# Reviewing a nanobody against a PqqD family protein

A glutamate on one of the target's helices draws in the nanobody's N-terminus, CDR1 and CDR3 together. The target is a PqqD family protein from Bacteria candidate phyla, possibly a single domain of it. Every structure and binding effect here is computed, and none has been measured.

Target sequence: MEESFKPRISCRFKIRQDIESWIGFFETRGVLTFNEAGAFIAGQMEGGKTIRQIGEAAKDRFPNMEDPMNEVISIAEQLKEAGLFE

Starting nanobody: QVQLVESGGGLVQAGGSLRLSCGASGTSVTLLSVGWYRQASGKQRELVASIDTRGRTDYADSVKGRFTISRDNAKNTVYLQMNSLKPEDTAVYYCKAERRGRFIRTDYWGQGTQVTVSS

Folding the sequences together gives this model.
């Protein structure tokens, strides 16, 4: 996935905070769970930011994150394969 | 997008065999930890067998030695070979695939396939 790509999560996908996790359900009989960092990263995927910009935001918010760019790409690939991008 | 389709269920006599298939599309099964679950009428869904991304397997005590889970990467499919079937194996069988990352986990479920074992 290219660093210049601008991911946009579908507005039909709803995320609910539950206890210490963020949970989303989607029509393909799937359940998606984030921790706090994952929820922050996914929340940046509104169509206006590149993978690189999201990685920079993740590094700023979570300065101890190892390799933020790869984690953003990993999350984006999983969201793409779940069919959750517009 | 990822989809899981179970097949291979049906009616079989006690002592018989069936092979269930969980065909994956939209991702590689090499990235997935896959489990077979079953739910008999009126009972809770239970894990029957699992295979992780490294190929390590695990089985419920009730099926050890009779059931074998395997993965065929070329066919993008996970199998459950069920031998020496008993009436108590009667259930709807579901495959569940887990795509796990450090910050995200995605679980996928198939629609299920009915297995009925007659005495």
């Amino acid at each position: 996935m290219e660093e210049s790509f601008k991911p946009r999560i579908s507005c039909r996908f709803k995320i609910r905070q539950d206890i210490e996790s963020w949970i989303g359900f989607f029509e393909t009989r799937g359940v998606l769970t984030f921790n706090e960092a994952g929820a922050f990263i996914a929340g940046q995927m509104e169509g206006g930011k590149t993978i690189r910009q999201i990685g920079e935001a993740a590094k700023d918010r979570f300065p101890n994150m190892e390799d933020p760019m790869n984690e953003v790409i990993s999350i984006a690939e999983q969201l793409k394969e779940a069919g959750l991008f517009e | 997008q990822v989809q899981l389709v179970e097949s291979g269920g049906g009616l079989v006599q006690a002592g018989g065999s069936l092979r269930l298939s969980c065909g994956a599309s939209g991702t590689s099964v090499t990235l997935l930890s896959v489990g077979w679950y079953r739910q008999a009428s009126g009972k809770q869904r239970e894990l029957v067998a699992s295979i992780d991304t490294r190929g390590r397997t695990d089985y419920a005590d009730s099926v050890k030695g009779r059931f074998t889970i395997s993965r065929d990467n070329a066919k993008n499919t996970v199998y459950l070979q069920m031998n020496s079937l008993k009436p108590e194996d009667t259930a709807v069988y579901y495959c569940k695939a887990e795509r796990r990352g450090r910050f995200i986990r995605t679980d996928y479920w198939g629609q299920g396939t009915q297995v009925t074992v007659s005495s």

Numbering runs sequentially along each chain, with no antibody scheme. That glutamate is the target's E81. Nearby, the nanobody's CDR3 pairs its backbone with target V31, T33 and N35, and lies against the helix bearing E71, I75 and Q78.

Each mutant is compared with the parent sequence, the best design so far. Replacements are always in the nanobody, and the partners they touch belong to the target.

## R99->I

R99 in CDR3 rests against Q78 and E81 and forms a salt bridge with E81. Scoring of R99->I places its predicted binding far below the parent sequence. No reliable complex emerges. Isoleucine is short and uncharged, so losing the pairing with E81 is the likely cause.

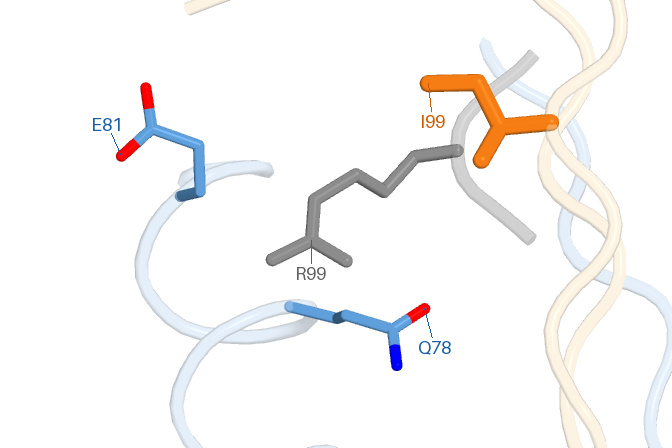
R99->I beside target Q78 and E81, with the old side chain gray, the new one orange and target residues blue. Only one of the repeated predictions is pictured each time, with dashes for its possible hydrogen bonds; the description keeps to bonds found in a majority of the models.

## R100->Y + G101->S + F103->Y + Y108->N

In CDR3, R100 and G101 only graze Q78. F103 bonds to the N35 backbone and contacts N35, A37, M65, E71 and I75, while Y108 lies on F26 and A82. Upon these replacements, the complex is predicted to form far less readily. The binding position becomes uncertain. Removing the Y108 ring may matter, but the replacements cannot be separated.

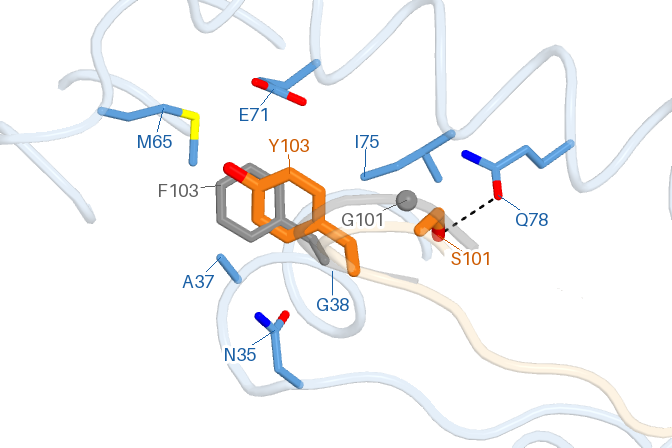
F103->Y and G101->S near target N35, A37, E71 and Q78.

## G101->T + R102->Y

G101 brushes Q78, and its CDR3 neighbor R102 forms a salt bridge with E71. The predicted outcome for engagement of the target is a loss. T101 gains a hydrogen bond to Q78, and Y102 a backbone bond to N35. However, the salt bridge disappears and nanobody T106 and Y108 both leave F26, which may outweigh those gains.

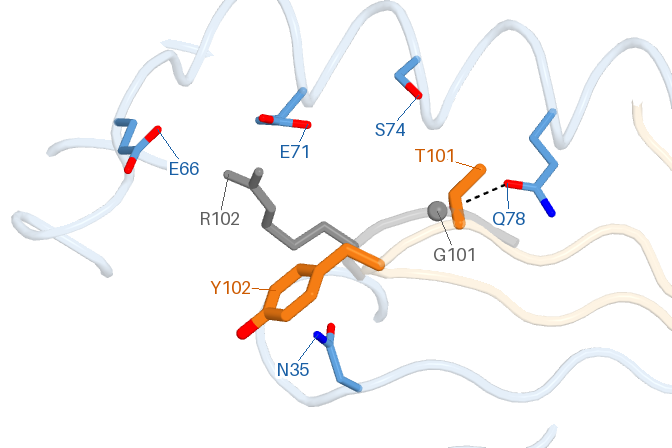
R102->Y and G101->T near target N35, E71 and Q78.

## F103->Y

F103 sits among N35, A37, M65, E71 and I75. With F103->Y alone, the modelled interaction is essentially undisturbed, and the parent sequence stays. Tyrosine keeps the N35 backbone bond and most of the packing, though it loses I75 and nanobody R102 no longer rests on E71. The added hydroxyl appears tolerated but finds no partner.

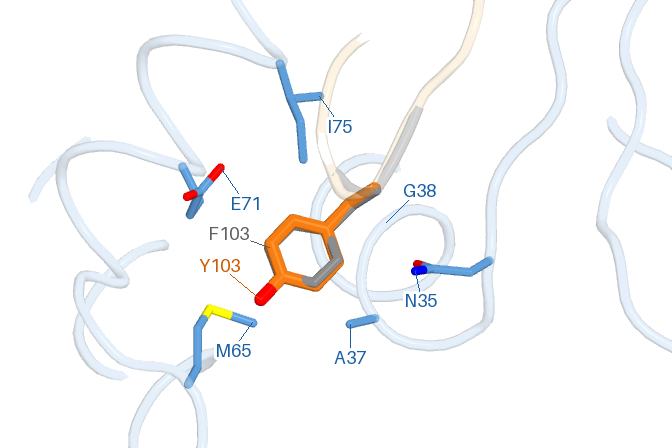
F103->Y among target N35, A37, M65, E71 and I75.

## V29->I + T53->I

Neither V29 in CDR1 nor T53 in CDR2 makes lasting contact with the target. Scoring puts this mutant about level with the parent sequence in predicted binding, and it is not kept. Both isoleucines also stay clear of the target, so their added bulk probably has nothing to act on.

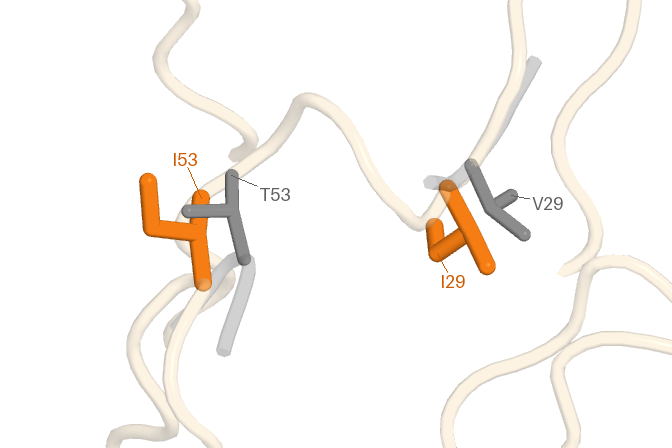
V29->I and T53->I, with no target residue close enough to draw.

## R105->H + Y108->E

R105 in CDR3 pairs its backbone with T33, and Y108 covers F26 and A82. Upon these replacements, the complex is expected to form much less readily. No dependable binding arrangement is found. Glutamate would put a negative charge on a nonpolar patch near the acidic E81, although H105 may share the blame.

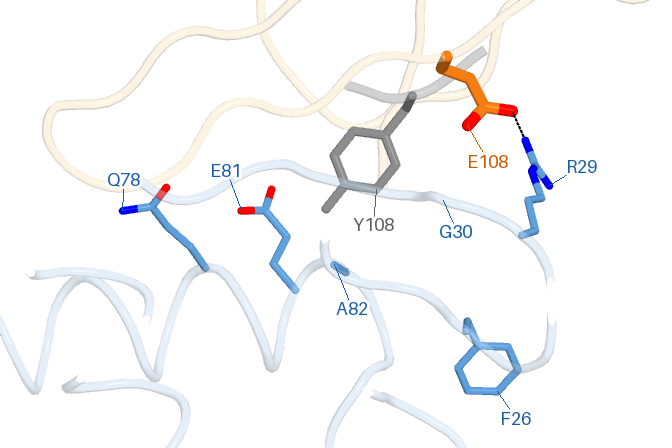
Y108->E near target F26, E81 and A82.

## L32->H + R102->K + F103->Y + I104->A

Nanobody L32, in CDR1, has no stable contact. R102 pairs with E71, F103 lies by N35 and A37, and I104 fills the space among target L32, F34, I75, Q78 and L79. The predicted outcome for engagement is an improvement, and this mutant becomes the parent sequence.

H32 hydrogen-bonds to E81, while K102 forms salt bridges with E66 and E71 and a backbone bond to N35. Y103 sits much as it does on its own. A104 keeps only F34 as a packing partner, but its backbone bonds to Q78, and nanobody T106 gains a bond to Q78 and packing on target L32. The new polar contacts plausibly outweigh the lost packing, though no single replacement can be credited.

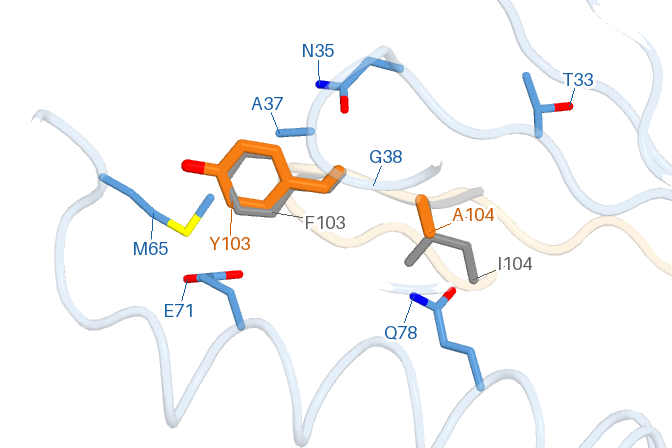
F103->Y and I104->A near target T33, N35, E71 and Q78.

## R100->L

R100 in CDR3 has no persistent target contact in this parent sequence. Due to R100->L, the predicted interaction is undermined. Leucine makes no lasting contact either, so the contacts do not explain the result. Less positive charge near an acidic surface is one possibility.

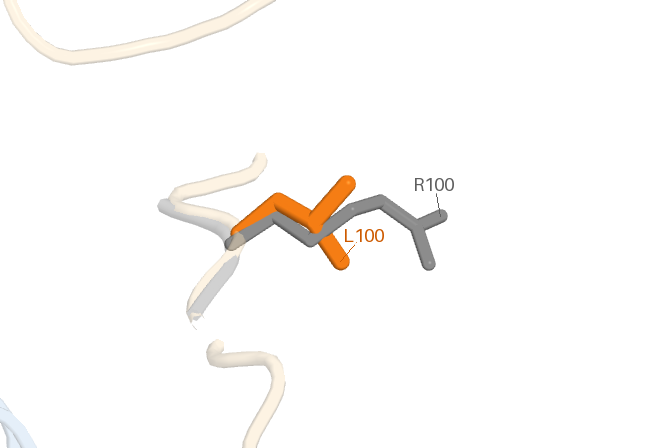
R100->L, with no target residue near enough to show.

## G26->K + K102->Y

G26 in CDR1 skims E81, while K102 engages E66, E71 and N35. Scoring of the pair places predicted binding far below the parent sequence. K26 finds no steady partner, and Y102 only grazes N35 and E71. Nanobody V2 and T27 also lose E81, although V29 now touches it. Both ends of the interface appear to loosen, and either replacement could be responsible.

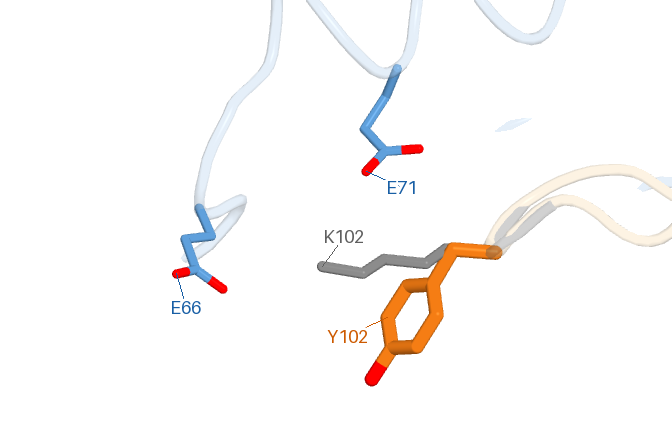
K102->Y beside target E66 and E71.

## K102->R + T106->I

K102 bridges E66 and E71. T106, further along CDR3, rests on target F26 and L32 and hydrogen-bonds to Q78. Upon these replacements, the modelled complex forms less readily. R102 keeps E66 and N35 but loses E71. I106 preserves the packing but has no hydroxyl for Q78, and nanobody R99 and A104 lose their Q78 contacts too. A weaker hold on this helix is a plausible explanation.

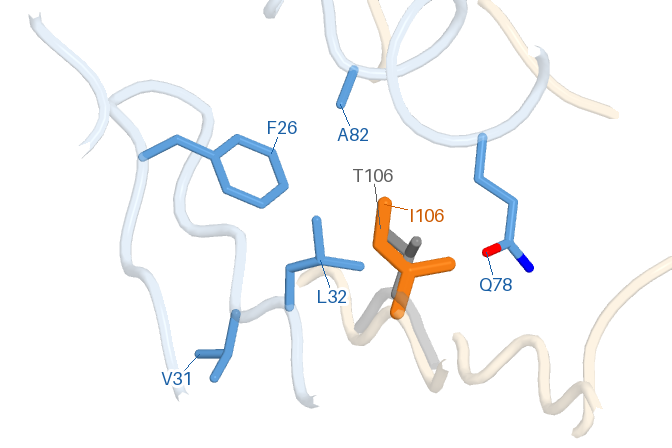
T106->I near target F26, L32 and Q78.

## T27->R + Y103->Q + D107->E + Y108->G

T27 in CDR1 and Y108 both hydrogen-bond to E81, and Y108 also covers F26. Y103 and D107 pair their backbones with N35 and V31, respectively. The predicted outcome for engagement is a large loss. The nanobody has no well-defined placement. Stripping away the Y108 ring is again a suspect, but only one among several.

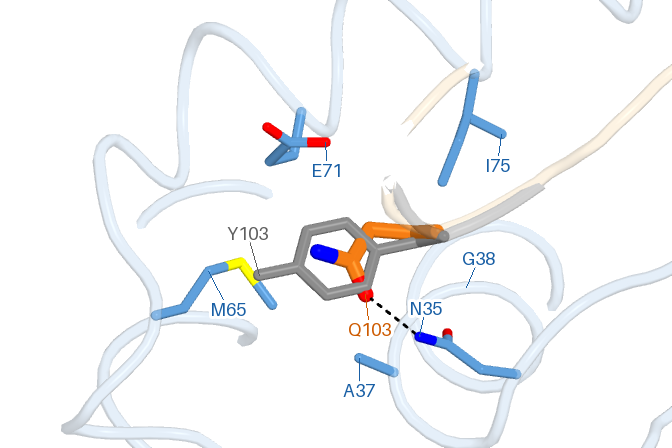
Y103->Q near target N35, A37, M65 and E71.

## Y103->N + A104->I

Y103 lies against N35, A37, M65 and E71, and A104 touches F34 and bonds to Q78. After these replacements, the computed interaction is about unchanged, so the parent sequence stands. N103 hydrogen-bonds to N35 and E71, and I104 packs against target L32, F34, I75 and Q78. These gains may offset the lost ring and the lost salt bridge from nanobody K102 to E71.

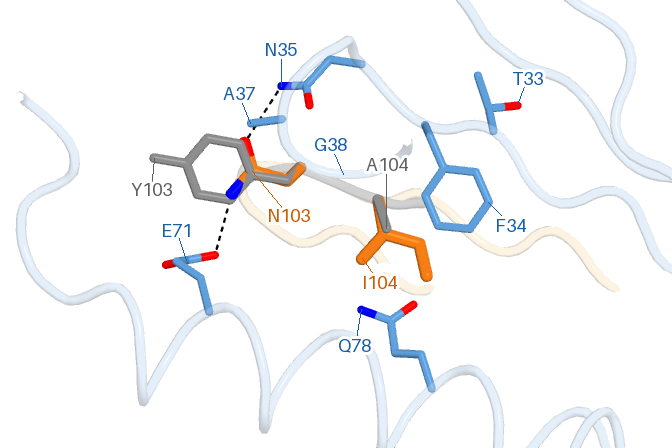
Y103->N and A104->I near target F34, N35, E71 and Q78.

## V29->I + G101->S

Nanobody V29 has no steady partner, and G101 lightly touches S74 and Q78. Scoring places this mutant above the parent sequence in predicted binding, and both replacements are carried forward. S101 hydrogen-bonds to Q78, and the T106 backbone takes over from that of A104 in bonding to Q78. K102 loses its salt bridges, so they seem dispensable here. Since I29 remains out of contact, serine is the likelier contributor, though it is not tested alone.

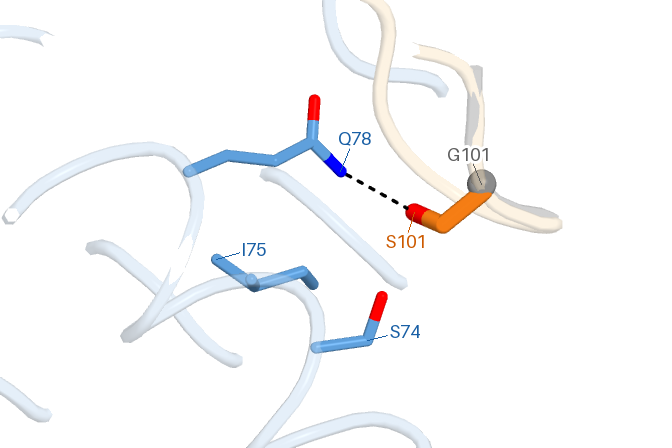
G101->S near target S74, I75 and Q78.

## T27->H + A104->H

T27 bonds to and rests on E81, while A104 touches F34. Upon these replacements, the complex is predicted to form far less readily. H27 keeps the E81 contacts, and H104 adds S74, I75 and a bond to Q78. Yet nanobody H32 and R99 lose their hydrogen bond and salt bridge to E81. The bulkier rings may displace the loops enough to disrupt that network.

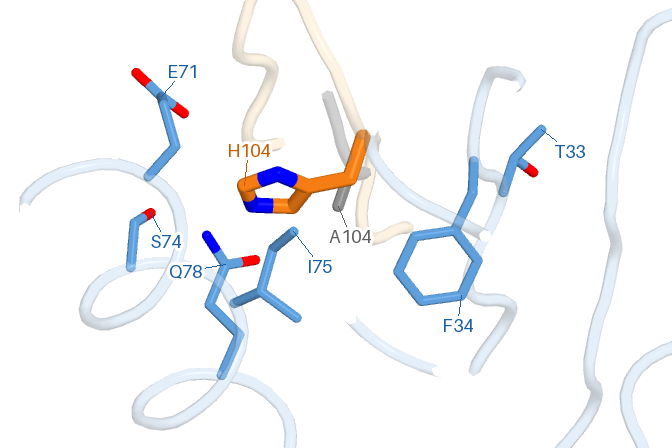
A104->H among target F34, S74, I75 and Q78.

## K102->R + Y103->N + A104->I + R105->K

In this CDR3 stretch, K102 and Y103 bond through their backbones to N35, A104 touches F34, and R105 pairs with T33. The expected outcome for engagement is little change, and the parent sequence is retained. R102 forms a salt bridge with E71, N103 bonds to N35 and E71, I104 extends the nonpolar packing, and K105 keeps the T33 pairing. Meanwhile, H32 loses its bond to E81 and Y108 its packing there, so gains and losses may cancel.

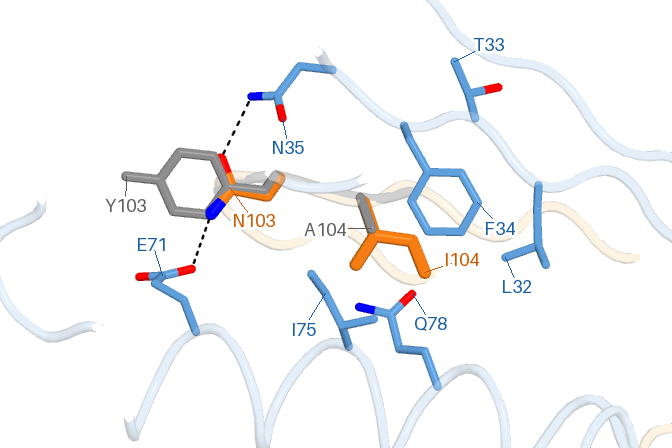
Y103->N and A104->I near target L32, F34, N35 and E71.

## R99->G + S101->G + K102->R + Y103->M

R99 forms a salt bridge with E81, S101 bonds to Q78, and K102 and Y103 hold N35 through their backbones. Due to these replacements, the predicted interaction is severely undermined. No trustworthy complex results. The glycines remove polar anchors and probably loosen the loop. Losing R99 could suffice, given the result for R99->I.

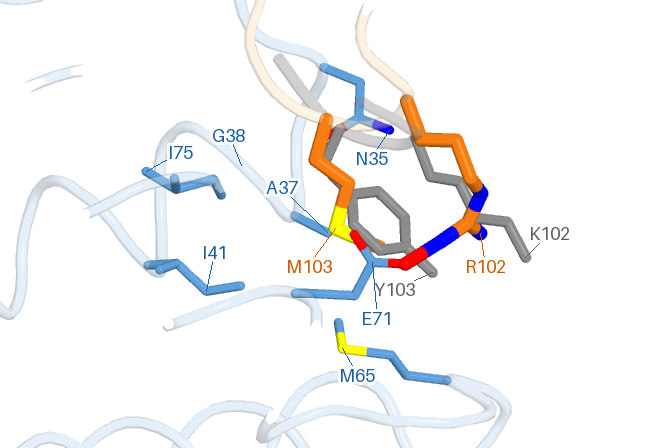
Y103->M and K102->R near target N35, A37, M65 and E71.

## Y103->S

Y103 pairs with the N35 backbone and sets its ring against N35, A37, M65 and E71. Scoring of Y103->S puts predicted binding above the parent sequence, and the replacement is kept. Serine retains the N35 pairing and touches A37, while hydrogen-bonding to E71 through both side chain and backbone. S101 and the K102 backbone now bond to E71 as well. The small side chain probably lets the loop close around this glutamate.

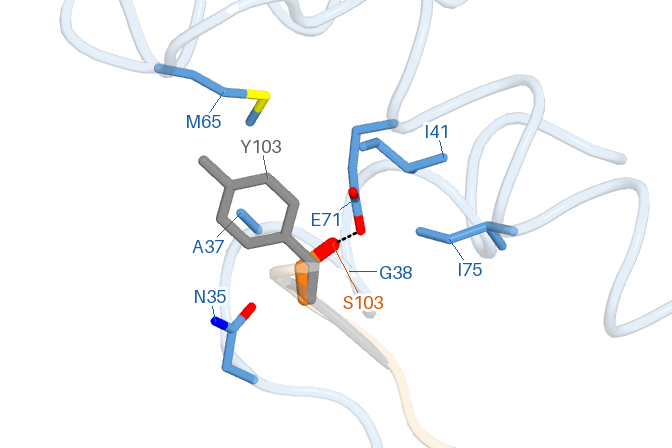
Y103->S near target N35, A37 and E71.

## The resulting design and what the target favors

The best design overall carries V29->I + L32->H + G101->S + R102->K + F103->S + I104->A. Its predicted binding is far better than that of the start, and its interface is modelled with confidence.

Final nanobody: QVQLVESGGGLVQAGGSLRLSCGASGTSITLHSVGWYRQASGKQRELVASIDTRGRTDYADSVKGRFTISRDNAKNTVYLQMNSLKPEDTAVYYCKAERRSKSARTDYWGQGTQVTVSS

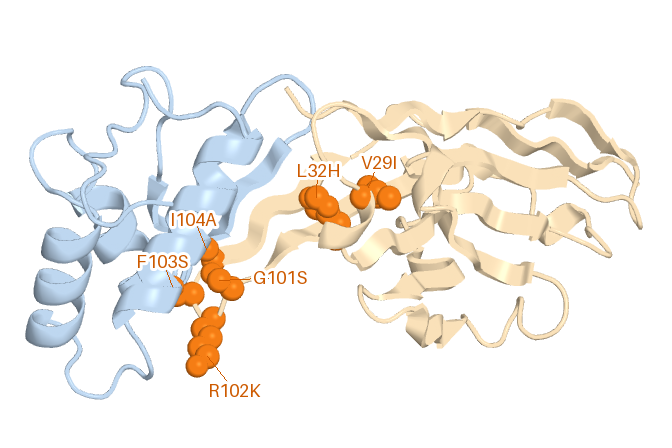
The whole final complex, with the target pale blue, the nanobody pale orange and side chains that differ from the start as orange spheres.

The predictions favor surrounding target E81 with a positive charge and hydrogen-bond donors, supplied by nanobody R99, T27, H32 and Y108. R99 has the clearest support, since replacing it alone brings a large predicted loss. Tyrosine at 108 also covers target F26. Every mutant lacking it fares far worse, though each carries other replacements.

Along the target's strand, the favored CDR3 keeps backbone pairing from positions 103, 105 and 107 to N35, T33 and V31. Against the helix, the predictions favor small hydroxyl side chains: serine at 101 and 103 and threonine at 106, bonding to target E71 and Q78. Position 103 needs no aromatic ring. Position 104 suits a nonpolar residue facing target F34 and I75, with both alanine and isoleucine workable. Lysine or arginine fits at 102, near target E66 and E71, and R100 is worth keeping despite its lack of steady contact.

The predictions argue against removing the positive charge at 99 or 100. On evidence from combined replacements only, they also disfavor tyrosine at 102, isoleucine at 106 and histidines at 27 and 104 together. New contacts in CDR3 appear to be of little value when they cost the hold on E81.